A phenylalanine sat among lysine and arginine side chains on a mostly helical face of the target, the flagellar secretion chaperone FliS from Acidobacteriota. Against this face lay an antibody Fv, whose variants were ranked one after another against the best design so far, the parent. All structures were predicted, and every change in binding was computed from them rather than measured.

Target sequence: MNPNYGGTAANHYLIQQINGASPERLMFMLLEGAQKFLLQAIAAVRRRDIATRARMVNRVSSIVEELAIRLNHEEGGELVGNLTRIYDWWLKELFEASQRNEAERLETIERQIAEMKTAWAELDQRQSTTQASPLSAQGLVG

Starting Fv: VH: QVQLVQSGAEVKKPGASVKVSCKASGYTFTDYIMHWVRQAPGQGLEWMGYINPSNGETKYNEKFKGKATMTSDTSASTAYMELSSLRSDDTAVYYCARDDLLDKDLAYWGQGTTVTVSS VL: DIVMTQSPSTLSASVGDRVTITCKASQSVVFDFAWYQQKPGKAPKLLISDADDLESGVPSRFSGSGSGTEFTLTISSLQPDDFATYFCQQVFLTPYTFGQGTKLEIK

Here is the predicted structure of the unmutated complex.
């Protein structure tokens, strides 16, 4: 398969920042894994490797379910509600786009994952300045 | 082809220090993380930490913080691990291993360096 | 720290047997999981990455499965070359802990 896909120095830098991971860092790590497998699924769609596409999409879906499980619905308010709706949409879109072998729909999800990764990385960075995480302080991540 | 060649066996007295080297070839040294793993006689594997040769950044297993110091020399494509204040329970084989960026798995291993600490 | 618990610790088997080794993680590691083989006096050899991806050059009788907290390594028809110690490792959160190992011995 494509073991070198996404194997940049940037990916190594982000992995190295997982030191006693904060809840924000943990969410970033899950998204990074999902992005890795989704990029592999997109490549498999383009080469018409149905078995690999199905396997990688299933891995992405499992990670998205893990993201959802880690949300704290009792204390997270509107932000957790919004994240839940995004994750639910990703699960449905992953299933449909994979069934129809539509690389463009998978690429849209990949871009959204990349944007979400950046958001979690920024929240984690604010935690390293001793400022309490808005998500952790509000109970957004359990 | 990726190759990691470690320095030879060491015999040390308690209280001494030792510096193990791991010379890499067959790839761009600064593109990959170098990990260190130890194995005491008859025991399992223990992850000790890693170094990113591109910027010198390290991450240590808390168990080895203060015991191990990981460095690298990019001009020599060589990673180093120094063990300080040696004790008999530091007797082990020490491996360097390079990950595969995408999977973080240890795909390439050095041959191991045996460090024996005895009085 | 994520604790990786292998079972069994020692397994006696004959050439041709199907063997299964289990590794349990104390919390989910999703798919960030690997299996290694180690023969006496040698460095470990990576067999399986991402829980079920067989490494190049590894015989097809080896397979991995699982996700989250429970993982298995299966050897479908044991060969003489397979007598070794097997380790699992999680690579989800540092420290990247190994299981205690499973020694596979000839019966």
């Amino acid at each position: 398969m494509n073991p070198n896909y996404g194997g940049t120095a940037a990916n190594h830098y982000l992995i190295q920042q997982i030191n006693g991971a904060s809840p924000e860092r943990l969410m970033f790590m899950l998204l990074e894994g999902a992005q890795k497998f989704l990029l592999q699924a997109i490549a498999a769609v383009r080469r018409r490797d149905i078995a690999t596409r199905a396997r990688m999409v299933n891995r992405v879906s499992s990670i998205v379910e893990e993201l959802a499980i880690r949300l704290n619905h009792e204390e997270g308010g509107e932000l957790v509600g919004n994240l839940t709706r995004i994750y639910d949409w990703w699960l449905k879109e992953l299933f449909e786009a994979s069934q129809r072998n539509e690389a463009e729909r998978l690429e849209t999800i990949e871009r959204q994952i990349a944007e979400m990764k950046t958001a979690w990385a920024e929240l984690d960075q604010r935690q390293s300045t001793t400022q309490a995480s808005p998500l952790s302080a509000q109970g957004l991540v359990g | 082809q990726v190759q990691l060649v470690q320095s030879g066996a060491e015999v040390k007295k308690p209280g001494a220090s030792v510096k193990v080297s791991c010379k890499a070839s067959g790839y761009t040294f600064t593109d990959y993380i170098m990990h260190w793993v130890r194995q005491a006689p008859g025991q399992g594997l223990e992850w000790m930490g890693y170094i990113n040769p591109s910027n010198g950044e390290t991450k240590y297993n808390e168990k080895f913080k203060g015991k191990a110091t990981m460095t690298s020399d990019t001009s020599a494509s060589t990673a180093y691990m120094e063990l300080s204040s040696l004790r008999s329970d530091d007797t082990a084989v020490y491996y360097c291993a390079r990950d595969d960026l995408l999977d973080k798995d240890l795909a390439y291993w050095g041959q191991g360096t045996t460090v024996t600490v005895s009085s | 720290d994520i604790v990786m618990t292998q079972s069994p610790s020692t397994l006696s088997a004959s050439v041709g047997d199907r063997v299964t080794i289990t590794c349990k993680a104390s919390q989910s590691v999703v798919f960030d999981f690997a299996w290694y083989q180690q023969k006496p006096g040698k460095a470990p050899k990576l067999l399986i990455s991402d829980a079920d991806d067989l490494e190049s050059g590894v015989p097809s009788r080896f397979s991995g499965s699982g996700s989250g907290t429970e993982f298995t390594l299966t050897i479908s028809s044991l060969q003489p070359d397979d007598f070794a110690t097997y380790f699992c490792q999680q690579v989800f959160l540092t420290p990247y802990t190994f299981g205690q190992g499973t020694k596979l011995e000839i019966k």

Numbering runs sequentially along each chain rather than by an antibody scheme.

The light chain made most of the starting interface. Its Phe31 rested against target Phe37, Arg59 and Ser62, and its Val30 against Ile63, while its Phe92 and Leu93 covered target Leu26, Met29 and Leu30. Light-chain Asp50, Asp52 and Asp53 faced the target's Lys36, Arg55 and Arg59. Heavy-chain Asp103 also paired with Lys36, and heavy-chain Lys104 leaned on target Ile15.

Given heavy-chain Glu57→Thr and light-chain Phe31→Asp, the first trial, the model expected diminished binding. Glu57 had only grazed target Gln16, so the likelier cost was trading the well-packed Phe31 ring for a small carboxylate that is expensive to bury. The variant could not be placed reliably on the target.

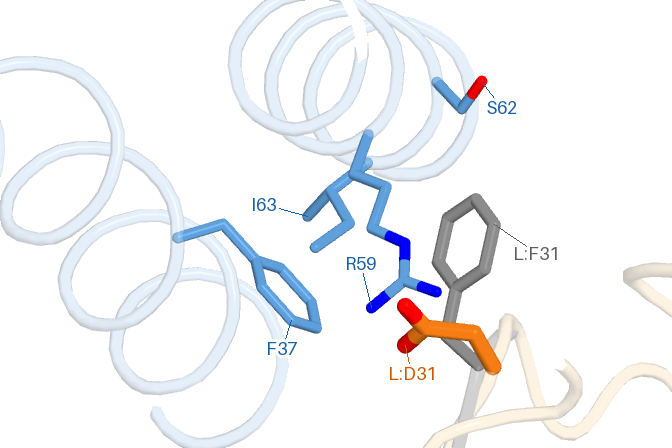
Light-chain Phe31→Asp, with the old side chain gray, the new one orange, and target Phe37, Arg59, Ser62 and Ile63 blue. Here and below, any dashes link polar atoms that lie close in one sampled model; the text counts only contacts that most of the models share.

What heavy-chain Leu102→Ile produced with light-chain Ser28→Tyr, Phe31→Val and Leu93→Ile was weaker predicted binding. Leu102 and Ser28 had scarcely met the target, whereas Phe31 and Leu93 had packed against it. Valine is hydrophobic but may lack the ring's reach, although four swaps and an uncertain pose left the cause open.

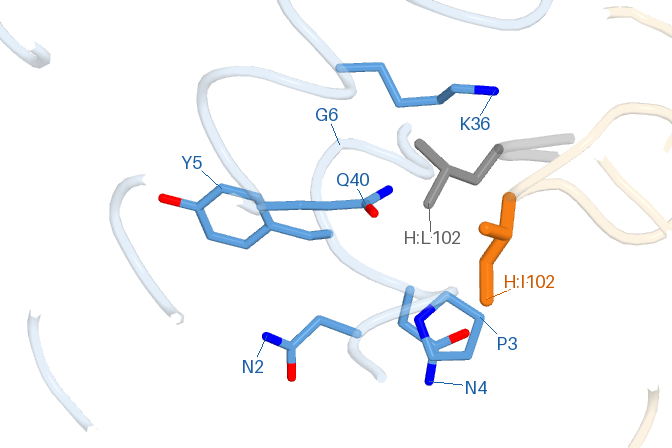
Heavy-chain Leu102→Ile, laid onto the parent's pose, with target Asn2 through Gly6, Lys36 and Gln40.

The computed outcome of light-chain Ser28→Leu and Asp50→Asn was a less stable complex. Ser28 had only brushed target Glu66, but Asp50 had formed a salt bridge with Lys36, packed against Phe37 and made a backbone hydrogen bond to Arg59. Asparagine keeps the shape without the charge, which suggested a lost ion pair, though no dependable pose confirmed it.

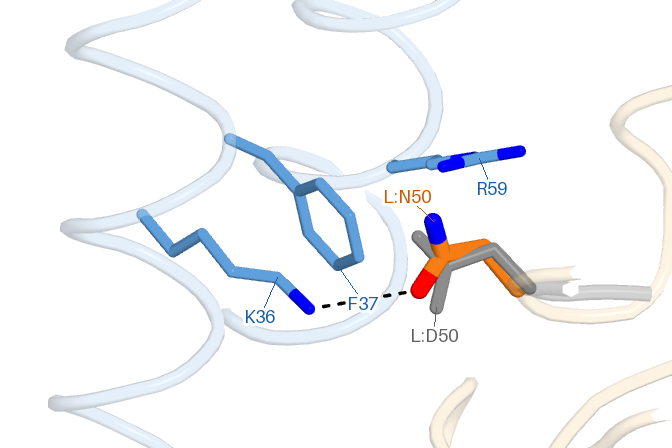
Light-chain Asp50→Asn beside target Lys36, Phe37 and Arg59.

Given heavy-chain Leu101→Ser and light-chain Thr94→Gln, the model expected improved binding, and this variant became the parent. Neither residue at position 101 held a steady target contact, and Gln94 grazed target Asn19 where threonine had grazed Ile18 and Asn19. The Fv shifted on the target, but these contacts did not explain the gain.

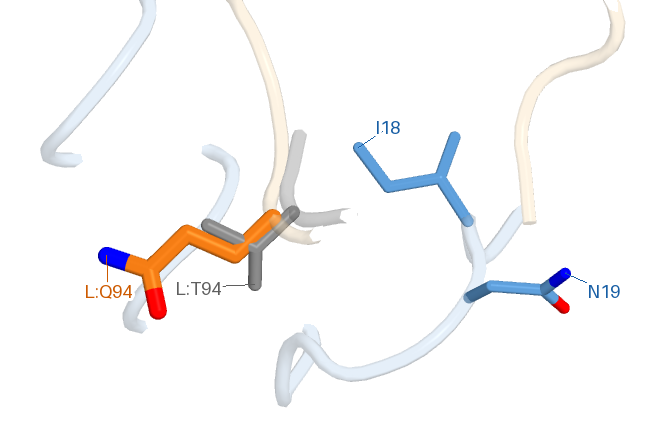
Light-chain Thr94→Gln beside target Ile18 and Asn19.

Reversing one of those swaps, heavy-chain Ser101→Leu, produced weaker predicted binding. The pose moved and the leucine settled against target His12, so an added contact was no guarantee of benefit. Because Gln94 stayed, this trial isolated a preference for serine in this parent, perhaps through how the CDR-H3 loop seated the Fv.

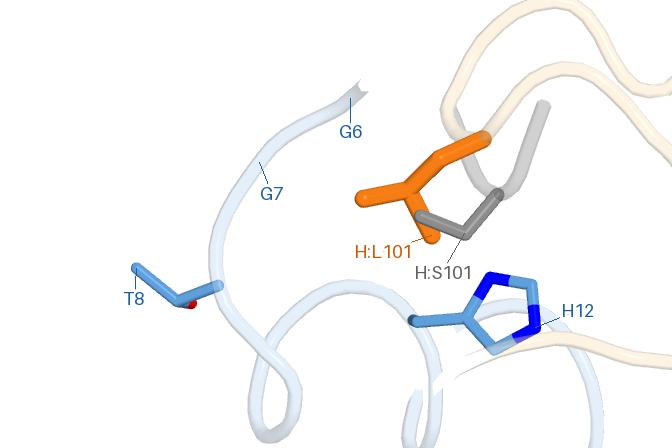
Heavy-chain Ser101→Leu, with the parent laid onto the new pose, near target Gly6, Gly7, Thr8 and His12.

The modelled outcome of light-chain Asp50→Trp and Phe92→Met was a greatly destabilized complex. Tryptophan put a bulky neutral ring where a carboxylate had met target Lys36, and methionine replaced the flat surface that had covered target Leu26 and Leu30 with a flexible chain. Either could have been responsible, and no trustworthy pose emerged.

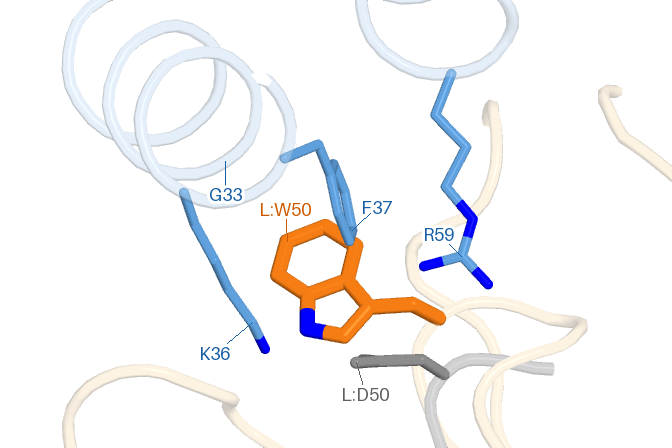
Light-chain Asp50→Trp among target Gly33, Lys36, Phe37 and Arg59.

Given heavy-chain Leu102→Glu with light-chain Asp53→Ser, Gln94→Thr and Tyr96→Arg, the model expected essentially unaltered binding, and the parent stayed. In a shifted pose, Glu102 packed against target Lys36 while heavy-chain Asp103 lost its salt bridge to it. Ser53 merely brushed target Arg55, formerly an ionic partner, and positions 94 and 96 remained peripheral. Those salt bridges therefore looked dispensable, or at least replaceable.

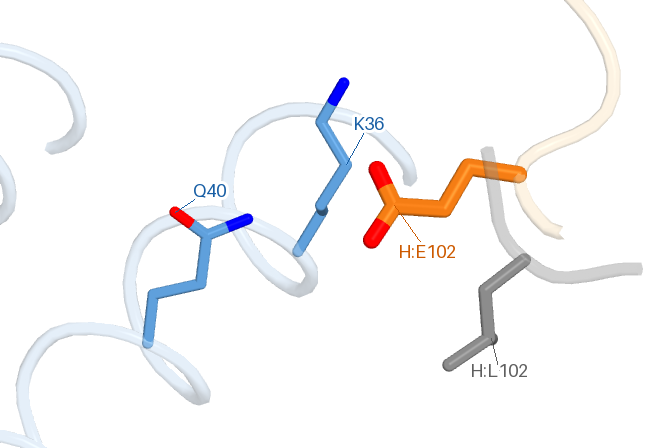
Heavy-chain Leu102→Glu beside target Lys36 and Gln40.

What heavy-chain Leu102→Ile produced with light-chain Phe31→Met, Phe92→Ser and Leu93→Asn was far weaker predicted binding. Phe92 and Leu93 had covered target Leu26, Met29 and Leu30, a greasy patch that small polar side chains suit poorly, and Phe31 had stretched from Phe37 to Ile63. Disturbing both patches plausibly explained the size of the loss, although the new contacts could not be assigned.

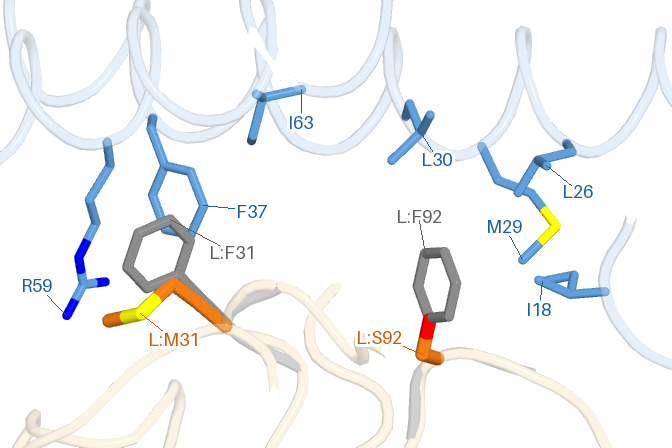
Light-chain Phe31→Met and Phe92→Ser, laid onto the parent's pose, with target Ile18, Leu26, Met29, Leu30, Phe37, Arg59 and Ile63.

For heavy-chain Leu102→Phe and Asp103→Glu with light-chain Val30→Gly and Asp52→Gln, the computed outcome was a much less stable complex. Glycine removed the side chain that had met target Ile63, and glutamine removed the charge that had paired with Arg55 and Arg59. Both heavy-chain swaps also added bulk near target Lys36. The pose was unresolved, and the effects could not be separated.

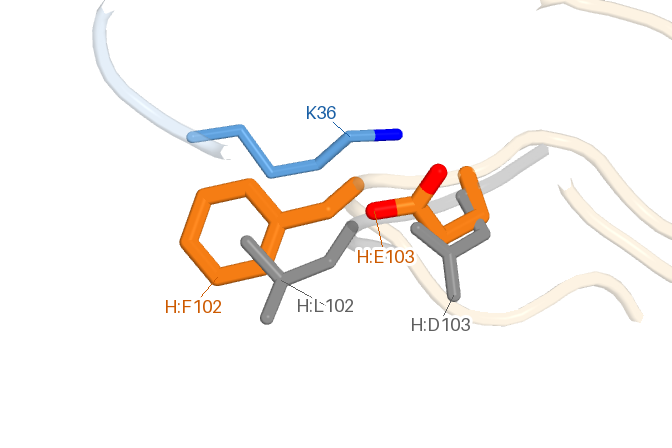
Heavy-chain Leu102→Phe and Asp103→Glu, laid onto the parent's pose, beside target Lys36.

Given light-chain Asp52→Glu alone, the model expected improved binding, and the swap was carried forward. Aspartate had bridged target Arg55 and Arg59, whereas glutamate, a methylene longer, paired only with Arg59. As the pose shifted, light-chain Asp50 lost its backbone hydrogen bond to Arg59 and light-chain Asp53 its salt bridge to Arg55. The longer acid may have let the Fv sit more comfortably, but the contacts alone did not account for the gain.

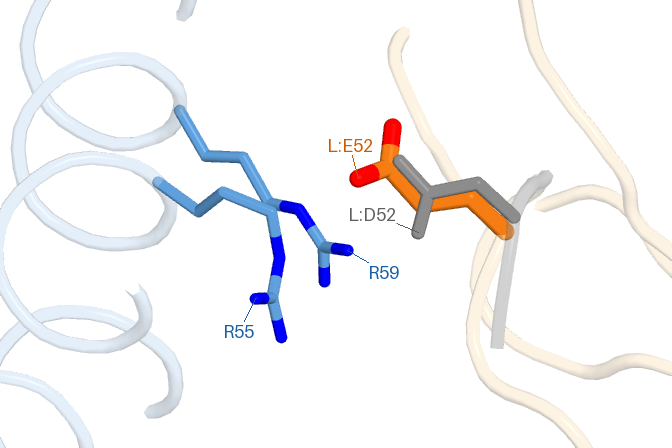
Light-chain Asp52→Glu beside target Arg55 and Arg59.

Heavy-chain Tyr32→His, Ser54→Glu and Leu106→Phe, together with light-chain Gln94→Thr, produced about the same predicted binding and were not kept. None of these heavy-chain positions steadily touched the target before or after, and Thr94 only skimmed target Asn19. The pose moved, but the swaps apparently lay too far out to matter.

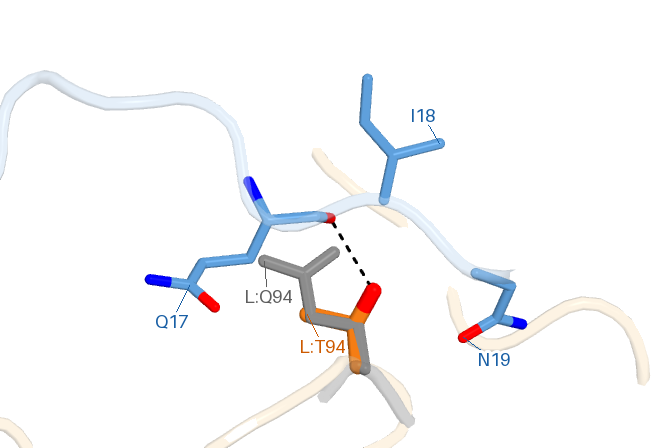
Light-chain Gln94→Thr, with the parent laid onto the new pose, near target Gln17, Ile18 and Asn19.

The modelled outcome of heavy-chain Asp99→Glu, Ser101→Leu, Asp103→Thr and Asp105→Ser was a more stable complex, which became the parent. Asp103 had already lost steady contact with the target, Thr103 just reached Lys36, and the other swapped residues made no lasting contact. The unchanged heavy-chain Leu102, however, gained a backbone hydrogen bond to target Lys36, suggesting that CDR-H3 had settled differently. No single swap could take the credit. Leu101, unfavorable earlier, no longer lay against target His12, so its cost may have vanished or been outweighed.

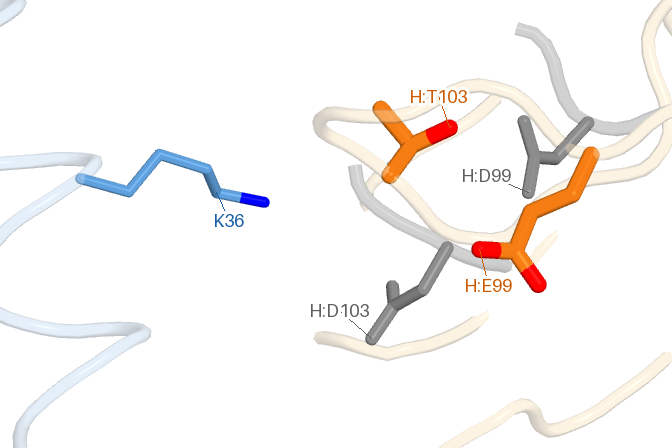
Heavy-chain Asp103→Thr and Asp99→Glu, with the parent laid onto the new pose, and target Lys36.

Given light-chain Phe31→Pro, Asp50→Phe, Asp53→Tyr and Phe92→Pro, the model expected sharply diminished binding. The prolines removed both packing rings and may have distorted their loops. The new aromatics displaced acids that had paired with target Lys36 and, in Asp53's case, now with Arg59. With packing and charge disturbed together, no credible pose was found.

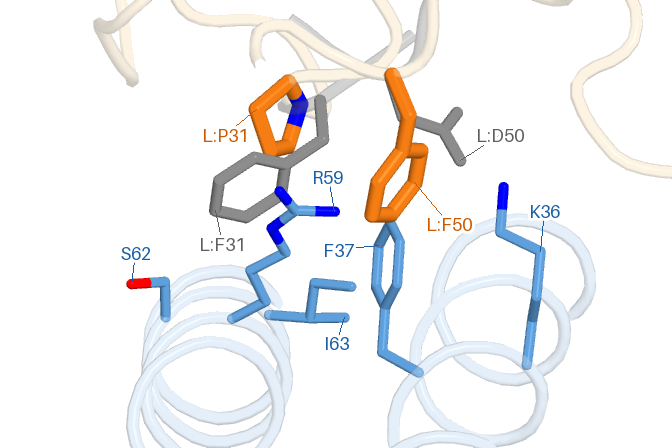
Light-chain Phe31→Pro and Asp50→Phe, laid onto the parent's pose, with target Lys36, Phe37, Arg59, Ser62 and Ile63.

What light-chain Asp50→Lys produced by itself was far weaker predicted binding. Aspartate had paired with target Lys36 and rested against Phe37, while the lysine variant had no reliable placement. A long, positive side chain near Lys36 and Arg59 presumably turned attraction into repulsion. A need for the acid would also fit the losses in the trials containing asparagine, tryptophan or phenylalanine here.

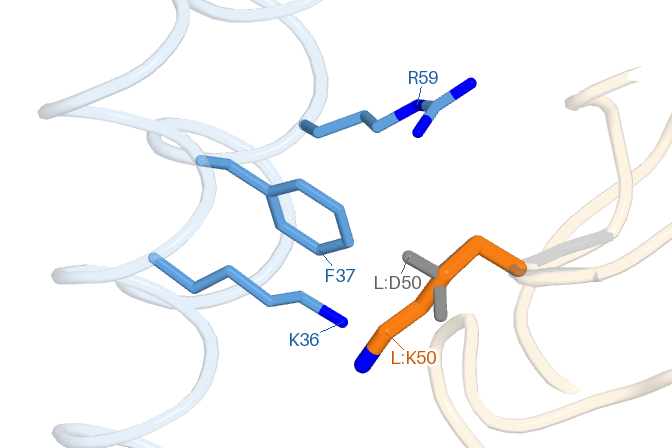
Light-chain Asp50→Lys beside target Lys36, Phe37 and Arg59.

The best design overall came from the twelfth trial, with a confidently modelled interface and far better predicted binding than the start. It carried light-chain Asp52→Glu and Thr94→Gln and heavy-chain Asp99→Glu, Asp103→Thr and Asp105→Ser, with heavy-chain position 101 back at leucine.

Final Fv: VH: QVQLVQSGAEVKKPGASVKVSCKASGYTFTDYIMHWVRQAPGQGLEWMGYINPSNGETKYNEKFKGKATMTSDTSASTAYMELSSLRSDDTAVYYCAREDLLTKSLAYWGQGTTVTVSS VL: DIVMTQSPSTLSASVGDRVTITCKASQSVVFDFAWYQQKPGKAPKLLISDAEDLESGVPSRFSGSGSGTEFTLTISSLQPDDFATYFCQQVFLQPYTFGQGTKLEIK

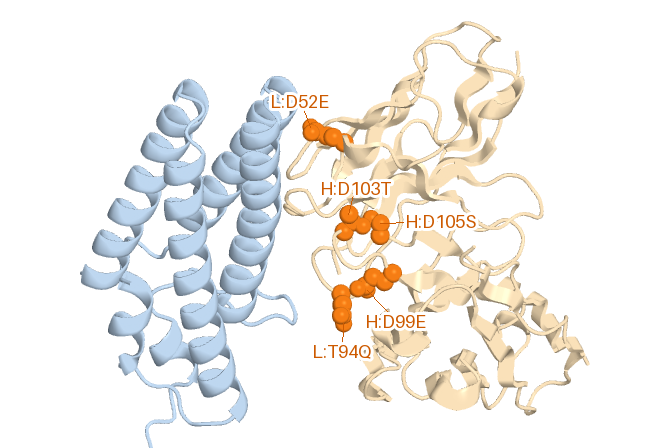
The whole final complex, with the target pale blue, the binder pale orange and the side chains that differ from the start as orange spheres.

The predictions favored a binder whose light chain brought aromatic rings to the target's hydrophobic patches and acids to its basic residues. The packing came from light-chain Phe31 against target Phe37, Arg59, Ser62 and Ile63, light-chain Val30 against Ile63, and light-chain Phe92 over Leu26, Met29 and Leu30, though none was swapped alone. Single swaps supported aspartate at light-chain position 50, facing target Lys36, and glutamate at 52, facing Arg59. Light-chain Asp53 also paired with Arg59, but had seemed replaceable in an earlier parent. From the heavy chain, the predictions favored a CDR-H3 that allowed a backbone hydrogen bond between its Leu102 and target Lys36.

They disfavored reversing the charge at light-chain position 50, and every combination that neutralized positions 50 or 52, stripped Val30 or gave up either phenylalanine. Extra contacts were a poor guide in themselves, since one swap added packing and ranked lower, while another shed salt bridges and ranked higher.